# Substitutions in a minibinder against L-2-amino-thiazoline-4-carboxylic acid hydrolase

The target is a bacterial L-2-amino-thiazoline-4-carboxylic acid hydrolase, or possibly one domain of it.

Target sequence: MEKTIYVVTMLRSRNLLTRKYGKGFFNDFKTISKEKLYEILPQVPDIGKSIFSFNYQFGPAYIAWYKAFMELKLEQQEIWENIWLMNERMITIIPRGLLHLAGKSYINGFKKKAAMHAERQLKKELHPYDWQIAYREVSDNTFEIDITECGLKKLAHDFDADGLLPGICRMDYMVSYLMGNGFERTKTLGDGDDCCNCRYHREGLCAWSPEKGFEGRR

Starting binder, 66 residues: SEPVNDQFQRTMMQILVTLAGIEDRSMRLAAGDGDPDDLQRQIDALQARLRRLIRKFKRLEAESMD

Modelled complex:
């Protein structure tokens, strides 16, 4: 899974990064990030089956890209913008209609999955790198999740990549937009807040993107 | 057996990989990079696989709505 995420994203991002920084930069980025990924993967804890397993499996590739951009001397804002663009290139290979179908399926089943996760959380059966959450149904169209522990945050910290977190956390806005879900948030663990206070609308709009500035959105 | 949610996510990744393969071969075909008949056969095989994966994906989505 993690290597597949890396390979497809690099394929889809080659022209973007080459146009922005030149072919030499892209070749260096590919070499460095591949080395980082292969160093990271053997050290990544297996959290087992979780409703957050898919999110967790994206972590190693993004940490590797972050570290490669840092080695290539890019500033934090530029790294976050690049990671956003790379993720967008990867996801949009899938036709919008299939993305809407995926979003509908994901959101529809989430109440039951969140209840099962909360039961395992209460019994202390979750892996230490799994997410700790509180789920609330607000209405038929709207639910909230407070995240008090995040597996991506723990993994990023282990590899000295905490600076990745503001960039990767904002991707929730892109994913929600592409899948046809509404999304609102004012706090994130990655920005140093006490939780991620996520509000999802099963059907809705999500109009934030990086040109509006990372500092004004959590 | 495997939960519907895990099958759904894996099928989505298989679709993504298949689409990436079609895109790569299509770009090579347009650039004259390789044997055009062989590239077209590979594209056709990937497109057939994509149709099967989309059918499976839609079935899994319908099951998840139950």
């Amino acid at each position: 899974m993690e290597k597949t995420i890396y390979v497809v994203t690099m394929l889809r991002s080659r022209n973007l990064l080459t146009r922005k920084y030149g072919k030499g930069f892209f070749n260096d980025f590919k070499t460095i990030s591949k080395e980082k990924l292969y160093e990271i993967l053997p050290q990544v804890p297996d959290i087992g089956k979780s409703i957050f397993s898919f999110n967790y499996q994206f972590g190693p590739a993004y940490i590797a890209w972050y570290k490669a951009f840092m080695e290539l001397k890019l500033e934090q804002q530029e790294i976050w913008e690049n990671i956003w663009l790379m993720n967008e290139r990867m996801i949009t290979i899938i036709p919008r209609g299939l993305l809407h179908l995926a979003g509908k399926s994901y959101i529809n089943g989430f109440k039951k999955k969140a209840a099962m996760h909360a039961e395992r959380q209460l019994k202390k059966e979750l892996h230490p790198y799994d997410w700790q959450i509180a789920y609330r149904e607000v209405s038929d169209n709207t639910f909230e999740i407070d995240i008090t522990e995040c597996g991506l945050k723990k993994l990023a910290h282990d590899f000295d990549a905490d600076g990745l977190l503001p960039g990767i956390c904002r991707m929730d806005y892109m994913v929600s937009y592409l899948m046809g879900n509404g999304f609102e948030r004012t706090k994130t663990l990655g920005d140093g807040d006490d939780c991620c206070n996520c509000r999802y609308h099963r059907e809705g709009l999500c109009a934030w993107s990086p040109e509006k500035g990372f500092e004004g959105r959590r | 057996s495997e939960p519907v949610n895990d099958q759904f996510q894996r099928t989505m990744m298989q679709i993504l990989v298949t689409l990436a393969g079609i895109e790569d071969r299509s770009m090579r075909l347009a650039a004259g990079d390789g044997d055009p008949d062989d590239l077209q056969r590979q594209i056709d095989a990937l497109q057939a696989r994509l149709r099967r994966l989309i059918r499976k994906f839609k079935r899994l989505e319908a099951e998840s709505m139950d």

The site is largely helical. Binder helix 1 lies along nonpolar target residues including V8, F54, M90, I93 and I94, with the basic R12 and K113 toward either end. Helix 2 faces the target stretch from L98 to N108. Every structure and binding effect described here is computed, and none is measured.

## 1. L19->I and E23->W

Together, L19->I and E23->W leave the predicted hold on the target far looser than in the starting design. Binder L19 originally rests on target I93 and I94, while E23 forms a salt bridge with target R12. The variant cannot be placed reliably, so the lost charge pair and poorly fitting side chains are only possible causes. The starting design stays.

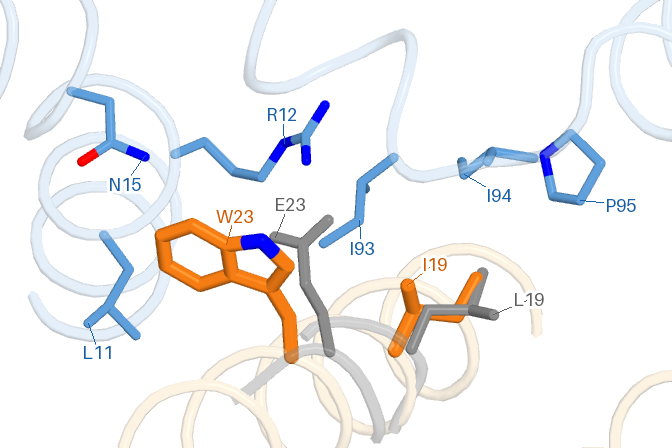
L19->I and E23->W near target R12, I93 and I94, with old side chains gray, new ones orange and target residues blue. The close-ups each come from a single predicted structure, whose polar contacts are dashed; the text follows the consensus of the predictions, so the two can differ.

## 2. M12->L and E61->F

The modelled interaction gains strength with M12->L and E61->F, and both carry forward. Binder L12 meets target I94 as methionine does. F61 keeps the glutamate's contact with target L101 and adds K104 and S105, although binder L19 slips off target I94. An uncharged side chain plausibly suits the surface around L101 better, but the less flexible leucine may also contribute.

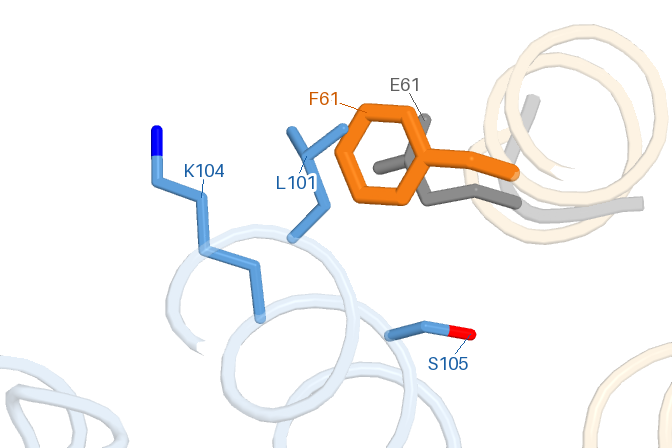
E61->F beside target L101, K104 and S105.

## 3. M13->F and A20->V

With M13->F and A20->V, the predicted hold tightens, making this the best design so far. Binder F13 retains target M1 and F54 and also reaches T4 and I5. V20 extends the alanine's contact with target V8 to L11, R12 and I93. Nearby, binder V17 settles against target T4 and V8, while L16 leaves target I93. Both larger side chains probably fill nonpolar space, and their contributions cannot be separated.

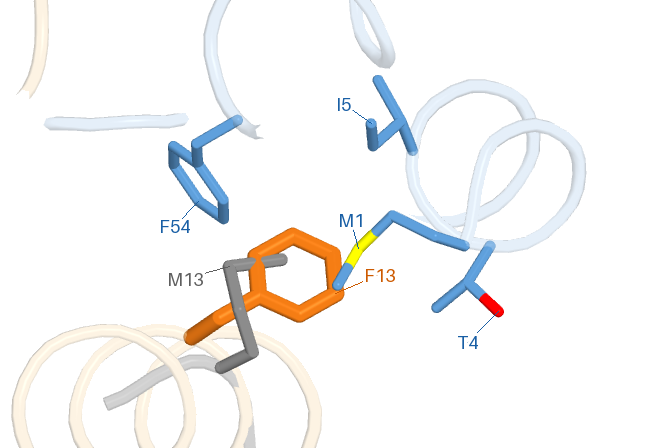
M13->F among target M1, T4, I5 and F54.

## 4. M27->E and K58->R

For M27->E and K58->R, computed binding holds about steady. Binder position 27 trades a glancing contact with target N15 for a salt bridge to R14. R58 grazes target L98 and L101, where lysine has no lasting contact, and binder I54 loses L98. The new charge pair may be too exposed to water to add much. Neither substitution is kept.

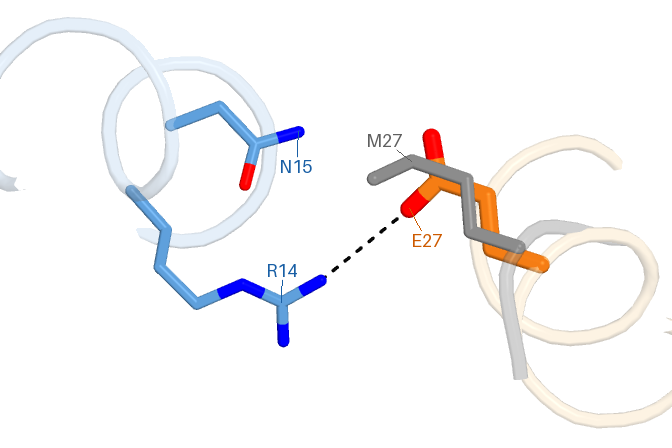
M27->E beside target R14 and N15.

## 5. N5->S and F61->H

A variant with N5->S and F61->H is expected to come out roughly level with the best design so far. Binder S5 touches target K113, whereas N5 has no stable partner at this stage. H61 stays against target L101, replacing the phenyl ring's other contacts with hydrogen bonds to the L101 backbone and S105. Polar bonding may offset the lost packing. The variant is set aside.

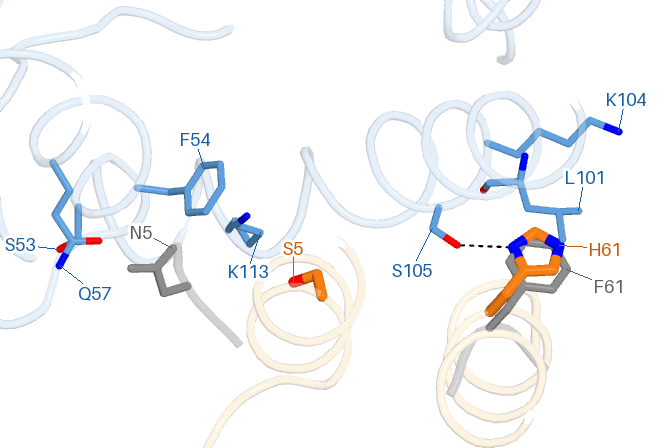
F61->H and N5->S with target residues including F54, L101, S105 and K113.

## 6. S1->T and F61->V

Predicted affinity stays about the same with S1->T and F61->V, and neither is adopted. Binder position 1 engages the target in neither form. V61 keeps target L101 but gives up K104 and S105, while binder M65 shifts from target N108 to K104. This suggests that position 61 can do without an aromatic ring if it still covers L101.

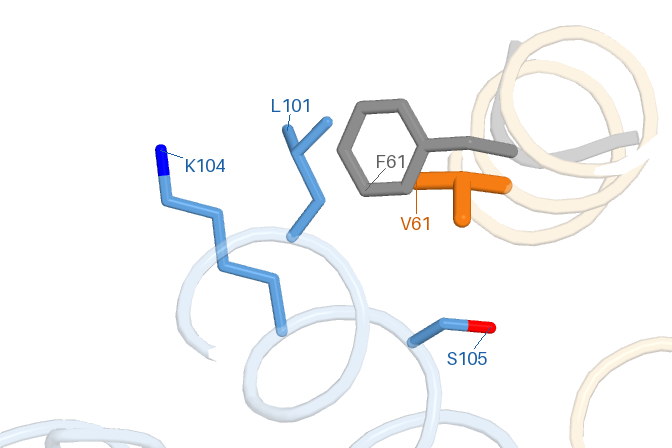
F61->V beside target L101, K104 and S105.

## 7. F57->L and F61->S

The pair F57->L and F61->S leaves the modelled hold looser than in the best design so far. Binder F57 spans target L98, L101 and A102, but leucine reaches only L98. S61 hydrogen-bonds to target S105 and loses the ring's packing. Neither position now covers target L101, a likely cost that new contacts elsewhere do not repay. Both phenylalanines stay.

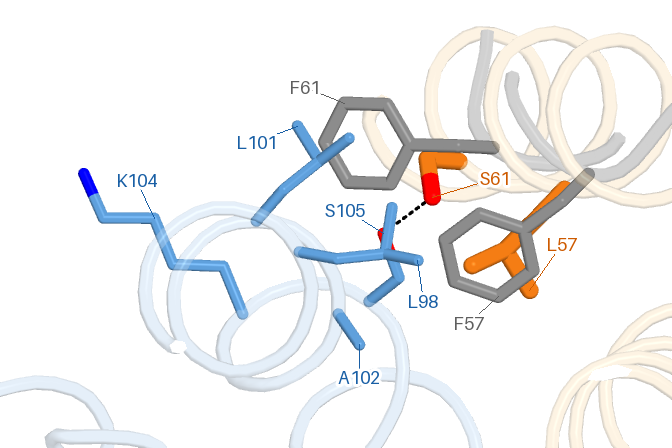
F57->L and F61->S facing target L98, L101, A102 and S105.

## 8. E23->R and K58->I

The variant carrying E23->R and K58->I loses predicted strength and is dropped. Binder E23 pairs with target R12 and leans on I93, whereas arginine puts a positive charge next to R12. I58 only brushes target L101, little more than lysine offers, and binder I15 and I54 both lose target L98. Repulsion is a plausible cause, though the lost packing may share the blame.

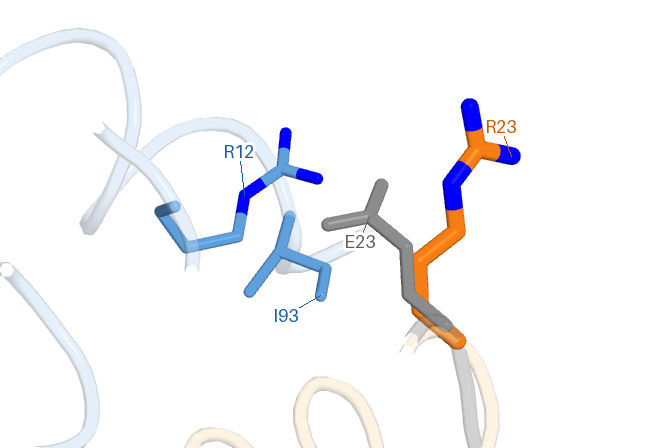
E23->R beside target R12 and I93.

## 9. V17->L and M65->K

With V17->L and M65->K, the computed hold loosens, so neither is kept. Binder L17 meets target T4 and V8 just as valine does, but its neighbor L16 loses target V8. K65 gives up the methionine's contact with target N108 and finds no replacement. The longer leucine may displace helix 1, or lysine may be unwelcome near target K104.

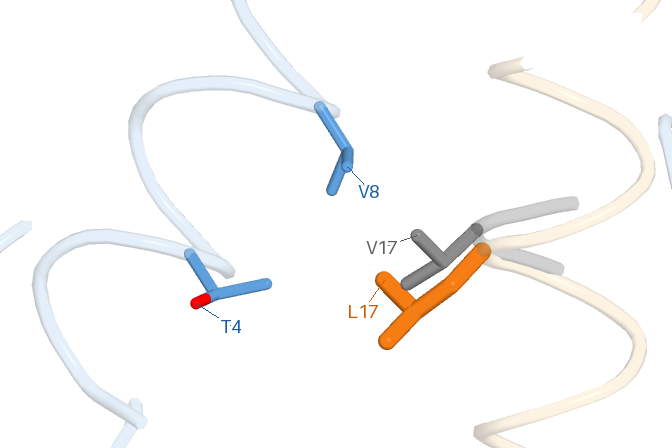
V17->L beside target T4 and V8.

## 10. I15->T and F57->I

For I15->T and F57->I, predicted binding deteriorates sharply. In the best design so far, which is retained, binder I15 and F57 converge on target L98 from different helices, and F57 also covers L101 and A102. The variant has no dependable bound structure. A polar threonine and a shorter, branched isoleucine may together undo this hydrophobic cluster.

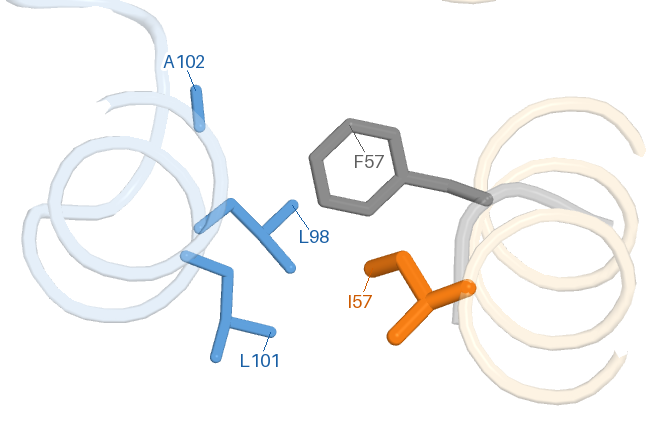
F57->I near target L98, L101 and A102, with the variant laid onto the earlier design's pose.

## 11. S1->K and V20->Y

The S1->K and V20->Y variant is expected to fall behind the best design so far, and goes no further. Binder position 1 still has no lasting contact. Y20 keeps the valine's contacts with target V8, L11 and I93 but loses R12, and binder V17 comes away from target T4 and V8. Tyrosine is probably too bulky to let the helix lie close.

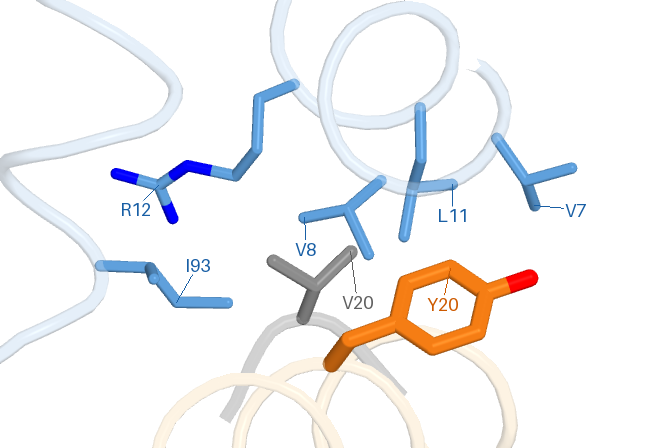
V20->Y among target V7, V8, L11, R12 and I93.

## 12. N5->Q and F8->V

Predicted affinity goes up with N5->Q and F8->V, and this becomes the best design so far. Binder Q5 reaches target G109, where asparagine lacks a stable contact. Binder F8 sits against target A102 and S105, which the replacement valine only skims, and binder I54 loses target L98. These contacts do not readily explain the gain, although removing a bulky ring could ease crowding.

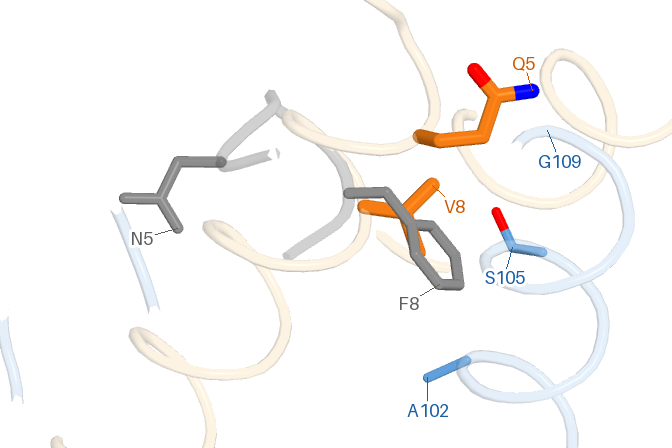
N5->Q and F8->V near target A102, S105 and G109, with the old binder laid onto the new pose.

## 13. Q5->G and V17->Q

Introducing Q5->G and V17->Q leaves the predicted hold much as it was. Binder G5 loses target G109 and lightly touches S105. Q17 preserves the valine's contacts with target T4 and V8, presumably through its methylene groups. Unless the effects cancel, the G109 contact appears dispensable. Neither substitution carries forward.

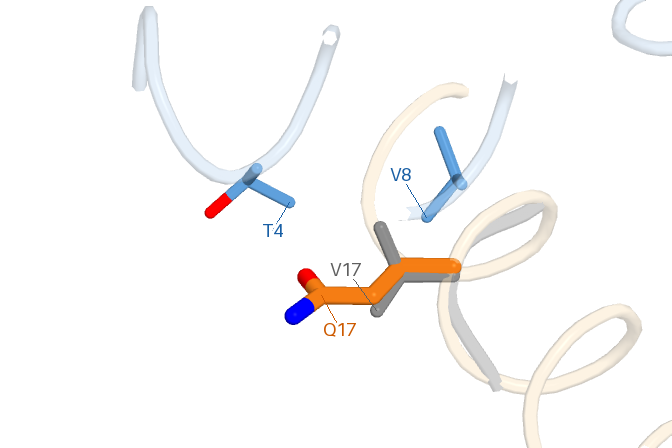
V17->Q beside target T4 and V8.

## 14. E23->M and D24->I

The modelled interaction loses a great deal of strength with E23->M and D24->I, and both are discarded. Binder M23 still lies against target R12 but has neither the salt bridge nor the I93 contact. Position 24 touches target L11 as either aspartate or isoleucine. The lost charge pair is the likeliest explanation, though removing the neighboring acid may also matter.

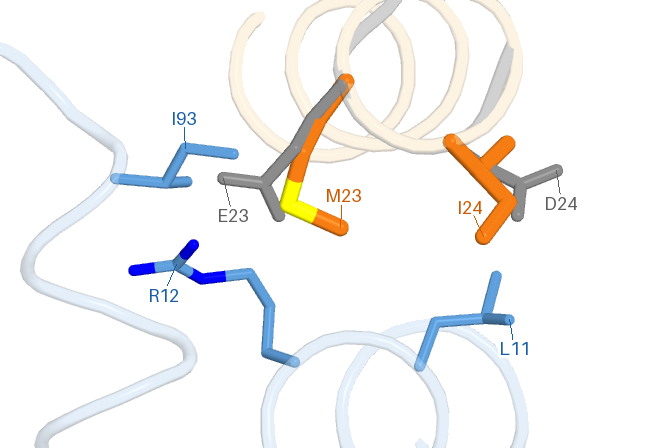
E23->M and D24->I facing target L11, R12 and I93.

## 15. V8->L and L16->I

With V8->L and L16->I in the binder, the predicted hold loosens. Binder L8, like valine, makes only faint contact with target S105. Binder L16 reaches target V8, M90 and I94, whereas I16 meets I93 and I94, and binder V20 loses target R12. Branching close to the backbone may keep isoleucine from reaching as deeply. The variant is not kept.

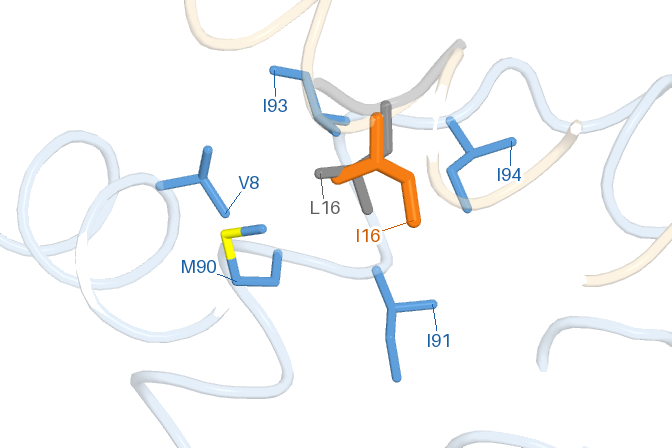
L16->I among target V8, M90, I93 and I94.

## 16. Q5->S and F61->H

For Q5->S and F61->H, computed binding holds roughly steady, and the design stays unchanged. Binder S5 exchanges packing against target G109 for light touches there and at S105 and K113, while binder P3 gains K113. H61 again keeps target L101 and hydrogen-bonds to its backbone and to S105, apparently a fair trade for the phenylalanine's packing.

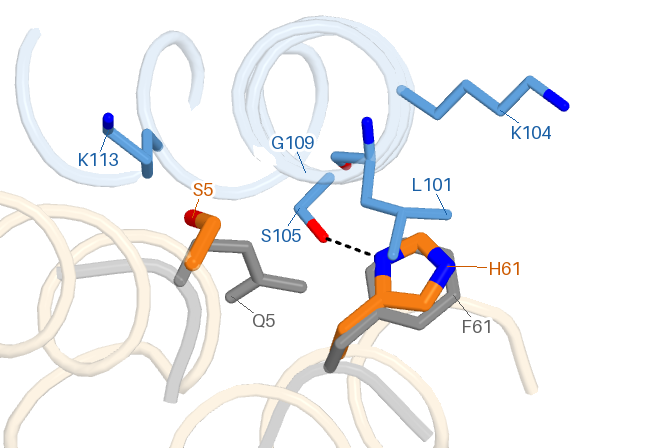
F61->H and Q5->S near target L101, S105, G109 and K113.

## 17. Q5->S and A30->R

Combining Q5->S with A30->R is expected to come out about level with the best design so far. Binder S5 again skims target S105, G109 and K113 in place of the firmer G109 contact, and binder P3 meets K113. Neither alanine nor arginine at binder position 30 engages the target, consistent with the lack of effect. Neither substitution is adopted.

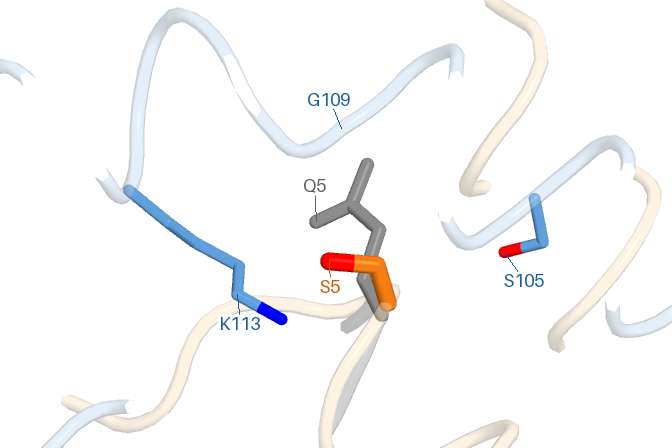
Q5->S near target S105, G109 and K113.

## The best design and what the predictions favor

Variant 12 is the best overall, with a confidently modelled interface and far better predicted binding than the start. It carries N5->Q, F8->V, M12->L, M13->F, A20->V and E61->F.

Final sequence: SEPVQDQVQRTLFQILVTLVGIEDRSMRLAAGDGDPDDLQRQIDALQARLRRLIRKFKRLFAESMD

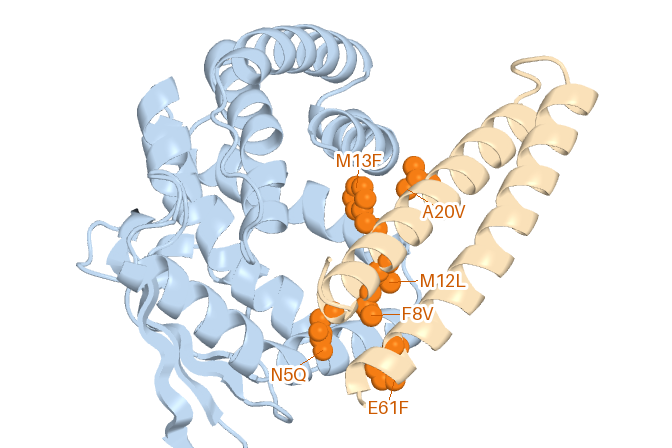
The whole final complex, with the target pale blue, the binder pale orange and side chains that differ from the start as orange spheres.

Substitutions come in pairs throughout, so preferences at single positions are inferences. On helix 1, the predictions favor a closely fitted hydrophobic face: L12 on target I94, F13 between the target's N-terminus and F54, L16 reaching target M90, L19 on target I93, and compact V17 and V20 around target V8. They also favor glutamate at binder position 23, opposite target R12, since every variant replacing it fares worse.

Around target L98 to A102, the predictions favor binder I15 and an aromatic F57, with an uncharged residue at position 61 covering target L101. Phenylalanine, histidine and valine all serve there. Binder positions 1, 5, 27 and 30 appear permissive, and position 8 seems to do well with a small valine.

The predictions argue against a positive or nonpolar residue at binder position 23, a large ring at 20, branching near the backbone at 16, and changes that uncover target L101.